Reading an antibody interface one side chain at a time

The starting design is an antibody Fv that sits against a mostly helical surface of its target, a cytosolic protein (or possibly one domain of it).

Target sequence: MAKRINNQSIVGDILNQIIKTNKLESGLNQVSVIDAWKNLMGNGVNNYTRSVSLRNNILYVELTSSVLREELSYGKDKIIKMINEELGKEVVKDVVLR

Starting design: VH: EVQLVQSGAEVKKPGASVKVSCKASGYTFTHYTYHWVRQAPGQGLEWIGGISTLVGHTFYRRKFQGRVTMTADTSTSTVYMELSSLRSEDTAVYYCARASIFPFTLDYWGQGTLVTVSS VL: DVQVTQSPSSLSASVGDRVTITCRSSESLLDGNGKNYLSWYLHKPGKAPQLLIYEASNRASGVPDRFSGSGSGTDFTLTISSLQPEDFATYYCQQGPKLPLTFGQGTKVEIK

Structure prediction before any mutation:
Amino acid sequence: MAKRINNQSIVGDILNQIIKTNKLESGLNQVSVIDAWKNLMGNGVNNYTRSVSLRNNILYVELTSSVLREELSYGKDKIIKMINEELGKEVVKDVVLR
Amino acid sequence: EVQLVQSGAEVKKPGASVKVSCKASGYTFTHYTYHWVRQAPGQGLEWIGGISTLVGHTFYRRKFQGRVTMTADTSTSTVYMELSSLRSEDTAVYYCARASIFPFTLDYWGQGTLVTVSS
Amino acid sequence: DVQVTQSPSSLSASVGDRVTITCRSSESLLDGNGKNYLSWYLHKPGKAPQLLIYEASNRASGVPDRFSGSGSGTDFTLTISSLQPEDFATYYCQQGPKLPLTFGQGTKVEIK
Repeated sequence: MAKRINNQSIVGDILNQIIKTNKLESGLNQVSVIDAWKNLMGNGVNNYTRSVSLRNNILYVELTSSVLREELSYGKDKIIKMINEELGKEVVKDVVLR
Repeated sequence: EVQLVQSGAEVKKPGASVKVSCKASGYTFTHYTYHWVRQAPGQGLEWIGGISTLVGHTFYRRKFQGRVTMTADTSTSTVYMELSSLRSEDTAVYYCARASIFPFTLDYWGQGTLVTVSS
Repeated sequence: DVQVTQSPSSLSASVGDRVTITCRSSESLLDGNGKNYLSWYLHKPGKAPQLLIYEASNRASGVPDRFSGSGSGTDFTLTISSLQPEDFATYYCQQGPKLPLTFGQGTKVEIK
């Protein structure tokens, strides 16, 4: 991706690079968020996590226990903070527990 | 090696407060909840309450609500229980124990702290 | 609150005996995933309680296979197939995703 850009660069080429970079970053964020959830939550939560996905900066977590869902709901903001700190950037804006 | 090490025995007068510590080592502190369970002389095990260090949620048995405070210090991997307005019936061995955030199976226990409340 | 009740409250047995302790819950402990959230603990005076069985039937790490758990829903059993000298203790059942966590009153197993 290290390309020197100058005034002679074609605007279309610059826009295509921005789009490609954003699609790659979005795909990497999806994988990184899933890994962050797994590492940060431990076996007690992961054994009851059916799925984890990231869509439009919203983390969707499907849990197999209503009791676990209620307990985690007390700390959505803390979960967001921990995941973003693990990733080193502000990827997750909200968490939906279902 | 998973360890929970509690502070030493305490002797208190009625109306005083006690604060018991429980230092965790050998694992990721925030992956677990921490529970306090006591046993009075000749009695069974009685759950007092717990704290989730992952989500910052405390939960107390109703009987202790208003007299108990549970806190955690992540930087030292230590949980605390403070019980106020002590009565003679609070004389017991107090245990800390860890559990996963769900389903609260208490897999490792501290050595216990004897709290004696007498005039 | 979910109440759990043990039977018997005490028993006398000899080394080598088969011992059975029951625990009954006031509510079903079976969740939608087919798991029963009942635990069994061993407790000796002056020592910390020790987890023996979790999720009704799974032995905790390092627990000898003479200890087994069974049951589902509201009725659960701890069995010690051949009692050893170190097994004389008080045993507790505990239900526990539902708050408050509750223990049975205990079953004291004494040497005959």

Antibody residues carry H: for the heavy chain or L: for the light chain, and target residues have no prefix. Numbering runs sequentially along each chain, without an antibody numbering scheme. Every structure and every effect on binding here comes from computation, not experiment.

In CDR-H3, H:I101 and H:F102 cover a largely hydrophobic patch that includes V45, Y48, V67 and L68. CDR-H2 lies along the helix running through E71 to M82, while CDR-H1 meets N39 through G42. The light chain adds hydrogen bonds from L:N33 to the T64 backbone, and from L:Y37 and L:E55 to Y48. This is our working design until a substitution improves on it.

The first design changes H to D at position H:31, where histidine hydrogen-bonds to the backbone of N39 and L40 and rests against M41 and G42. Does predicted binding rise? No, it falls, and histidine stays. No reliable pose emerges, but aspartate is shorter and normally cannot donate a hydrogen bond, so it may be a poor partner for backbone carbonyls.

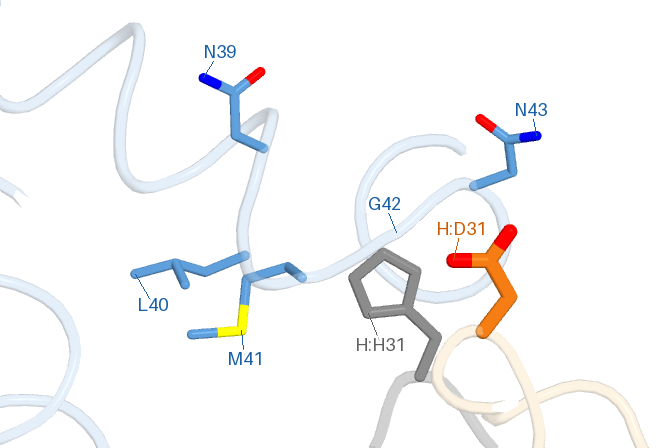
H to D at position H:31 beside N39 through N43, with the old side chain gray, the new one orange and target residues blue. These views use one predicted model apiece and draw its polar contacts as dashes; the text goes by what most predictions agree on, which may be fewer bonds.

Next come V to L at position H:55 and H to R at position H:57. The valine touches L72 and G75, while the histidine hydrogen-bonds to E71 and lies against Y74. What is the predicted consequence for binding? Decline, so neither is kept. The pose is uncertain. Longer side chains may crowd the helix, though either substitution could be responsible.

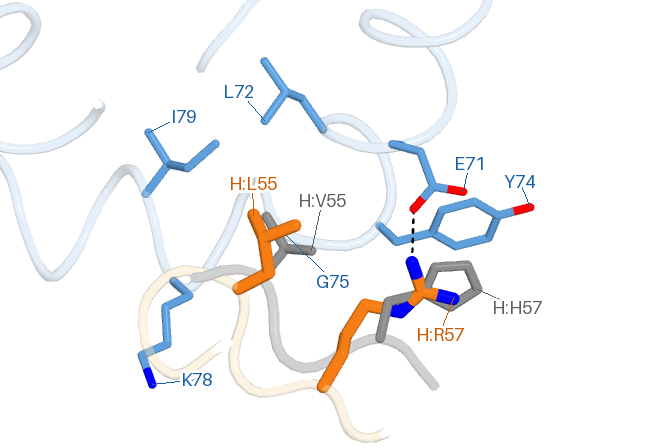
V to L at position H:55 and H to R at position H:57, with E71, L72, Y74 and G75.

Consider S to N at position H:52, where serine only grazes E71. Does this improve predicted binding, or is it a liability? It improves binding and joins the working design. Asparagine presses against E71 and hydrogen-bonds to it, probably because its amide carries a donor far enough to meet the carboxylate.

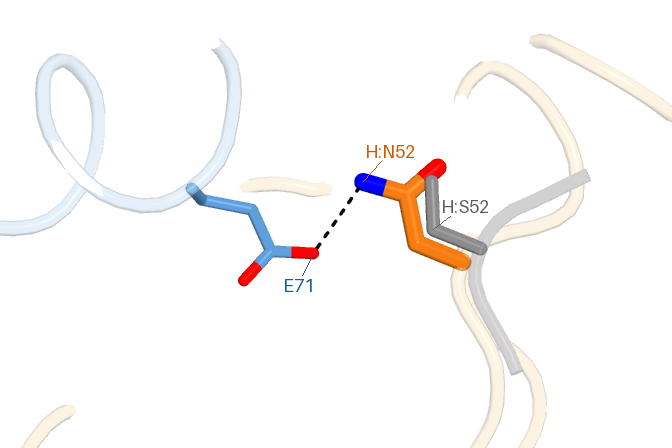
S to N at position H:52, with E71.

Changing I to V at position H:101 trims a side chain that contacts V45 and L68. Is this expected to enhance affinity, reduce it or be neutral? It comes out about neutral, and isoleucine stays. Valine reaches the same two residues, suggesting that the extra carbon contributes little.

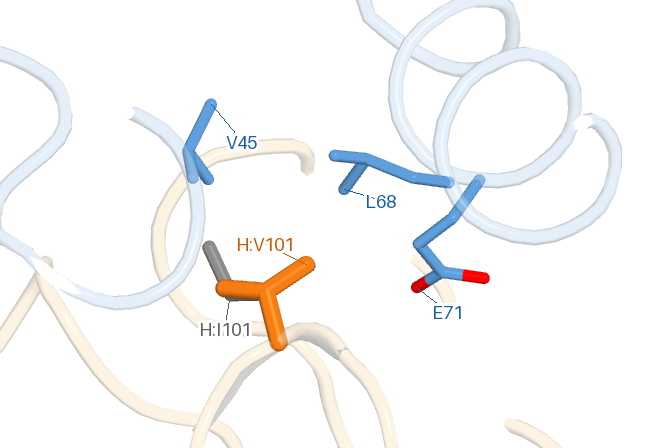
I to V at position H:101, with V45, L68 and E71.

In CDR-L1, G to E at position L:32 replaces a glycine with no consistent hold on the target. How does predicted affinity compare with that of the working design? It comes out ahead, and glutamate is carried forward. H:I101 loses its L68 contact, but the new L:E32 lies against S65 and hydrogen-bonds to the S66 backbone. The bond from L:Y37 to Y48, absent in the previous working design, also returns. The gain plausibly comes from a carboxylate reaching a backbone NH at the start of a helix, where negative charge is often welcome.

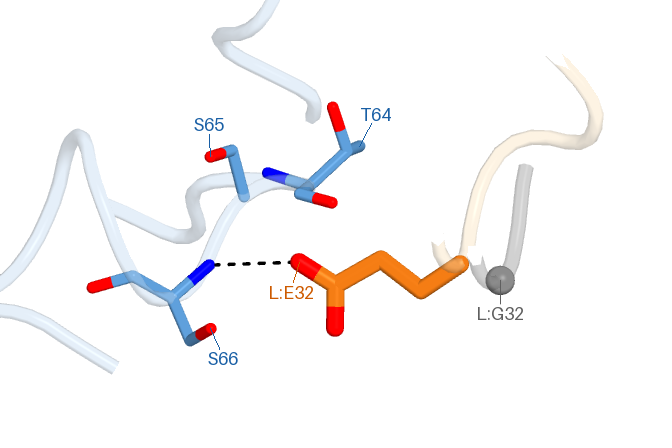
G to E at position L:32, with T64, S65 and S66.

Another design pairs V to Q at position H:55 with I to Y at position H:101. At this stage the valine touches G75 and I79, and the isoleucine touches V45. Does modelled binding go up? No, it drops sharply, and both are discarded. There is no trustworthy pose to inspect. Both substitutions put larger, more polar groups on hydrophobic surfaces, a plausible cost that cannot be assigned to either alone.

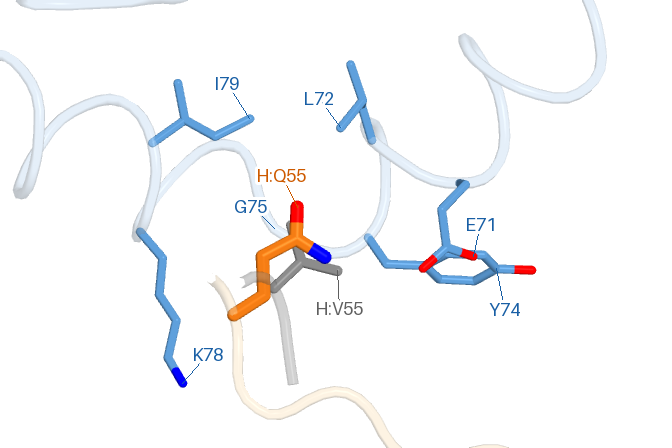
V to Q at position H:55, with L72, G75 and I79.

With E to S at position L:32, a small hydroxyl side chain replaces the glutamate that meets S65 and the S66 backbone. Which word describes the predicted effect on binding? Decline, so glutamate remains. Serine finds no lasting contact, and neighbouring L:N33 loses its bond to the T64 backbone. Like glycine, serine seems too short to bridge the gap.

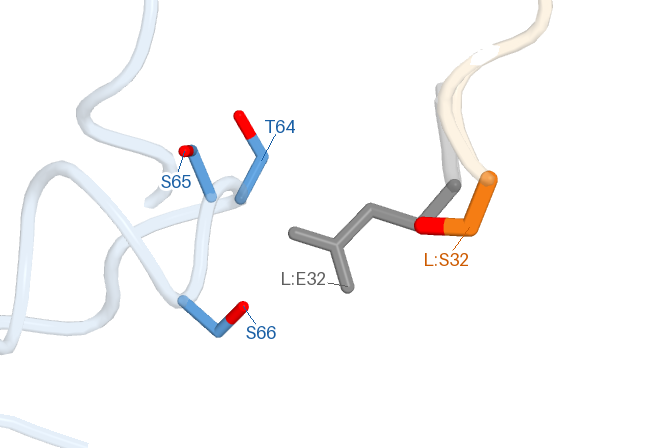
E to S at position L:32, with T64, S65 and S66.

Changing L to I at position H:54 reshapes the side chain nestled against M41 and M82. Is that a help or a liability for predicted binding? It is a liability, and leucine stays. Isoleucine touches both methionines and H:I101 regains L68, so the contacts do not explain the loss. Branching nearer the backbone may fit less comfortably.

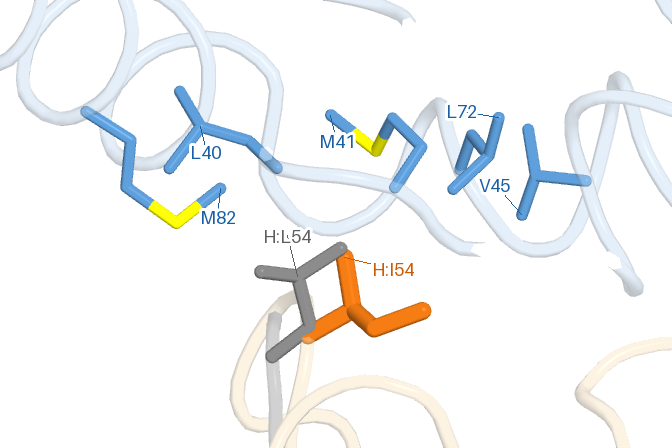
L to I at position H:54, with M41 and M82 among the surrounding target residues.

In CDR-L3, P to L at position L:97 replaces a proline that just brushes V67. Is the prediction affinity-enhancing, affinity-reducing or neutral? Affinity-enhancing, and leucine enters the working design. It too only brushes V67, but H:P103 and L:N33 now settle against Y48. The benefit may be indirect, with the removal of proline's ring letting nearby loops adjust.

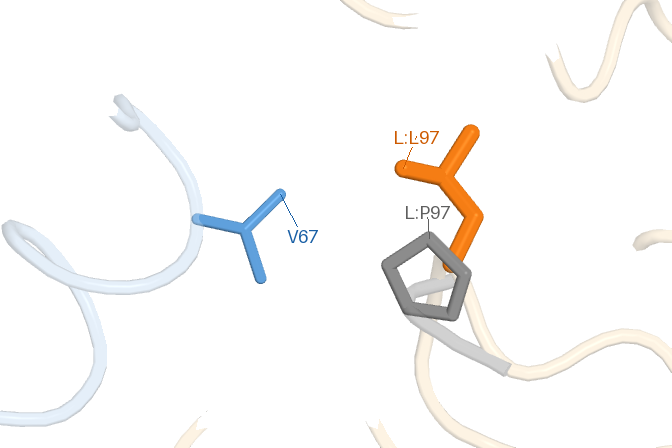
P to L at position L:97, with V67.

On this new background, E to S at position L:32 comes up again, with glutamate still bonded to the S66 backbone. How does it compare with the working design in predicted affinity? It falls short, and glutamate is retained. Serine merely skims T64, while L:N33 loses both its Y48 contact and its T64 backbone bond. The repeated loss of that bond suggests that glutamate also helps position its neighbour.

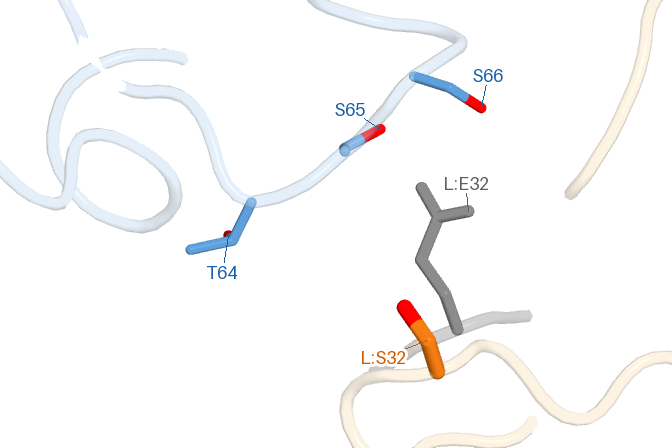
E to S at position L:32, shown beside T64 through S66.

Now take H to Y at position H:57, where histidine bonds to E71 and leans on both E71 and Y74. Does predicted binding rise? No, it falls steeply, so histidine stays. Tyrosine keeps only the Y74 contact. Elsewhere, H:F104 picks up E71 and L:N33 lets go of Y48. The larger ring probably cannot place its donor where E71 needs it.

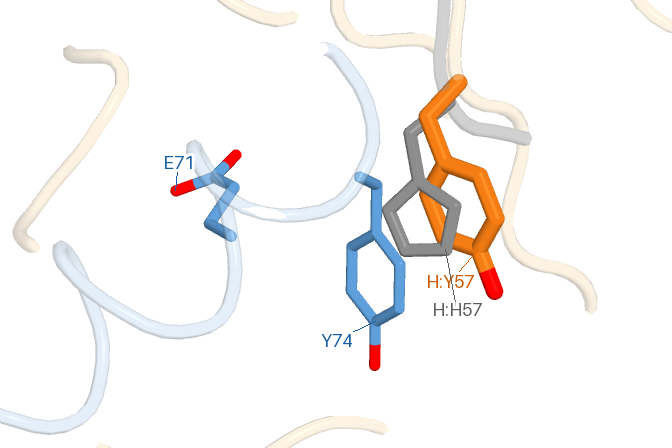
H to Y at position H:57, with E71 and Y74.

A different pairing is V to A at position H:55 with H to M at position H:57. Valine currently contacts L72, G75 and I79, and histidine holds E71 and Y74. What is expected for binding? Decline, and a large one, so neither is kept. The pose is unresolved, but alanine offers less hydrophobic surface and methionine cannot donate the bond to E71. Either or both may matter.

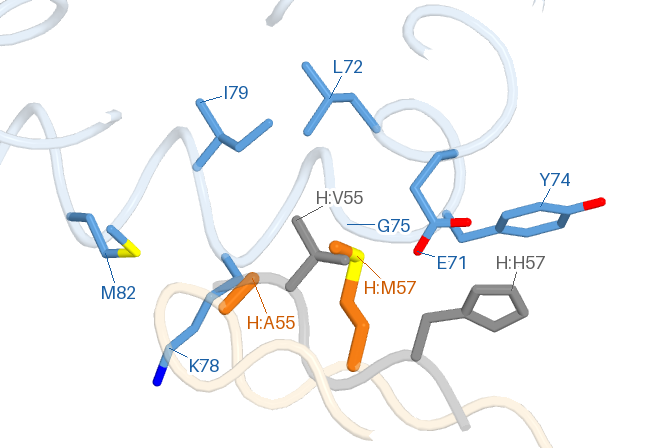
V to A at position H:55 and H to M at position H:57, with E71, L72, Y74, G75 and I79.

In CDR-H3, S to V at position H:100 replaces a serine in faint contact with G44. Does it improve modelled binding, or is it a liability? It is a liability and is dropped. Valine does sit against G44, but glycine exposes mostly backbone, and covering polar atoms without offering a hydrogen bond may be costly.

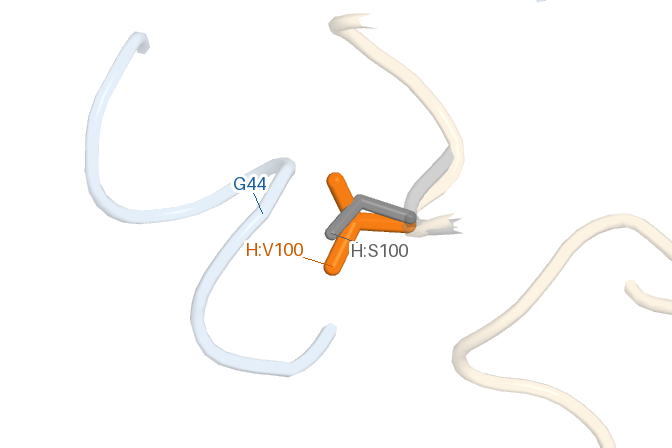
S to V at position H:100, with G44.

The next design combines T to P at position H:53 with S to E at position H:100. The threonine, whose backbone bonds to K78 in the starting design, has no stable contact by now, and the serine grazes G44. Should we expect affinity to be enhanced, reduced or unchanged? The prediction is enhanced, and both are carried forward. Proline lightly touches K78, while glutamate rests on G44 and hydrogen-bonds to its backbone. Glutamate may supply the polar partner that valine lacks, and proline may stiffen CDR-H2, but neither is tested alone.

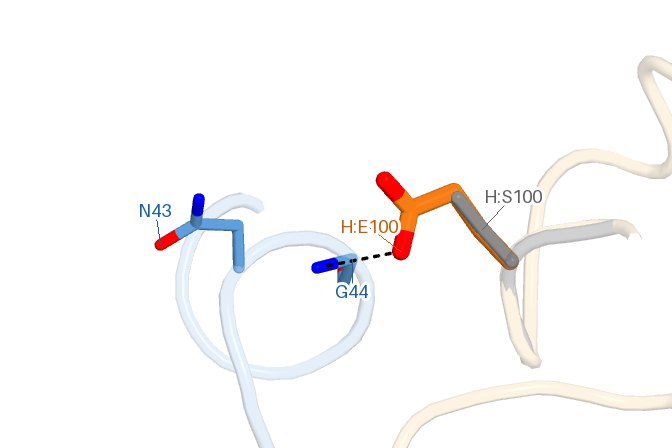
S to E at position H:100, with N43 and G44.

Changing G to D at position H:56 adds an acid where glycine scarcely reaches K78. How does its predicted affinity compare? It closely matches the working design, which keeps glycine. Aspartate lies against K78, the H:P53 backbone bonds to that lysine, and L:E32 regains S65. These contacts may be offset by the cost of stripping water from a charge or losing glycine's backbone freedom.

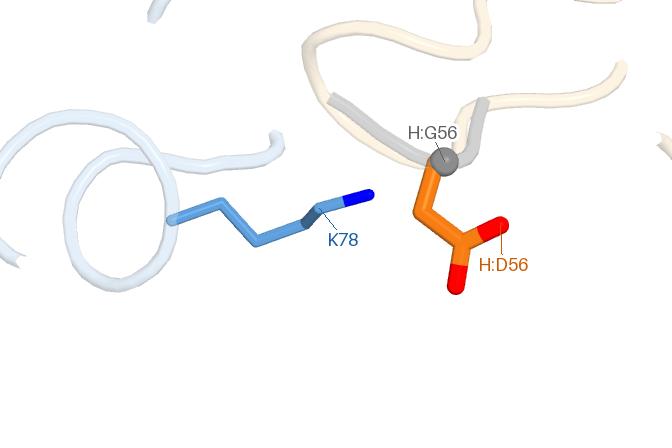
G to D at position H:56, with K78.

Changing Y to F at position L:37 removes the hydroxyl that hydrogen-bonds to Y48. Does computed binding rise? No, it stays about flat, and tyrosine remains. Phenylalanine hardly meets Y48 and L:N33 loses its contact there, while L:E32 gains a hydrogen bond to S66. Either the tyrosine's bond is worth little or the new one compensates.

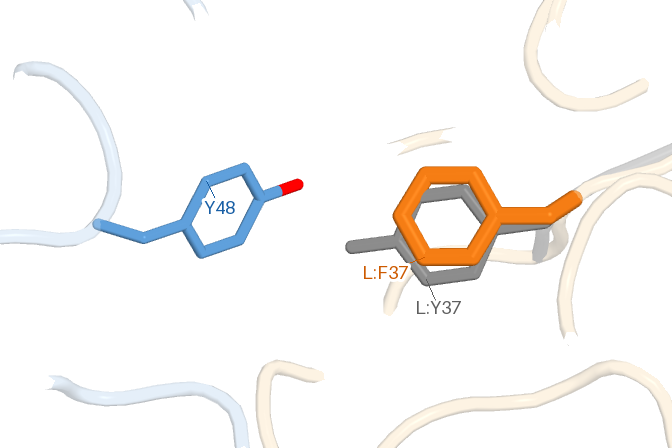
Y to F at position L:37, with Y48.

The best design overall carries H:N52, H:P53, H:E100, L:E32 and L:L97. It is predicted to bind far better than the start, and its interface is modelled with confidence.

Final design: VH: EVQLVQSGAEVKKPGASVKVSCKASGYTFTHYTYHWVRQAPGQGLEWIGGINPLVGHTFYRRKFQGRVTMTADTSTSTVYMELSSLRSEDTAVYYCARAEIFPFTLDYWGQGTLVTVSS VL: DVQVTQSPSSLSASVGDRVTITCRSSESLLDENGKNYLSWYLHKPGKAPQLLIYEASNRASGVPDRFSGSGSGTDFTLTISSLQPEDFATYYCQQGLKLPLTFGQGTKVEIK

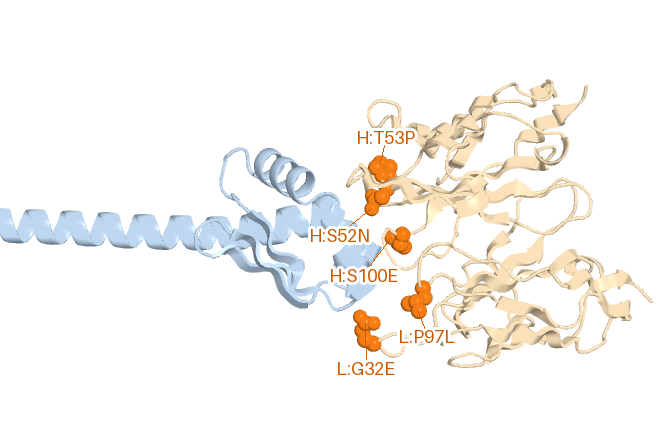
The final complex, with the target pale blue, the binder pale orange and side chains that differ from the start as orange spheres.

For this target, the predictions favor a hydrophobic center bordered by well-placed hydrogen bonds. In the center, H:F102, which is never varied, covers Y48, S65, V67 and L68, and either isoleucine or valine serves at H:101. Leucine is preferred at H:54 against the two methionines. Compact valine fits at H:55, though its alternatives appear only in paired substitutions.

Around that center, the predictions favor donors for E71, namely H:N52 and H:H57, and histidine at H:31 for the backbone of N39 and L40. They also favor glutamates long enough to reach target backbone: L:E32 at S66, next to the bond from L:N33 to T64, and H:E100 at G44, at least in company with H:P53. Leucine at L:97 appears to help indirectly, while the hydroxyl at L:37 looks optional.

The same predictions argue against aspartate at H:31, isoleucine at H:54, tyrosine at H:57, valine at H:100, short residues at L:32, and larger polar groups at H:55 and H:101 together. Extra contact alone does not ensure a predicted gain, since a side chain's reach and chemistry also have to suit the atoms it meets.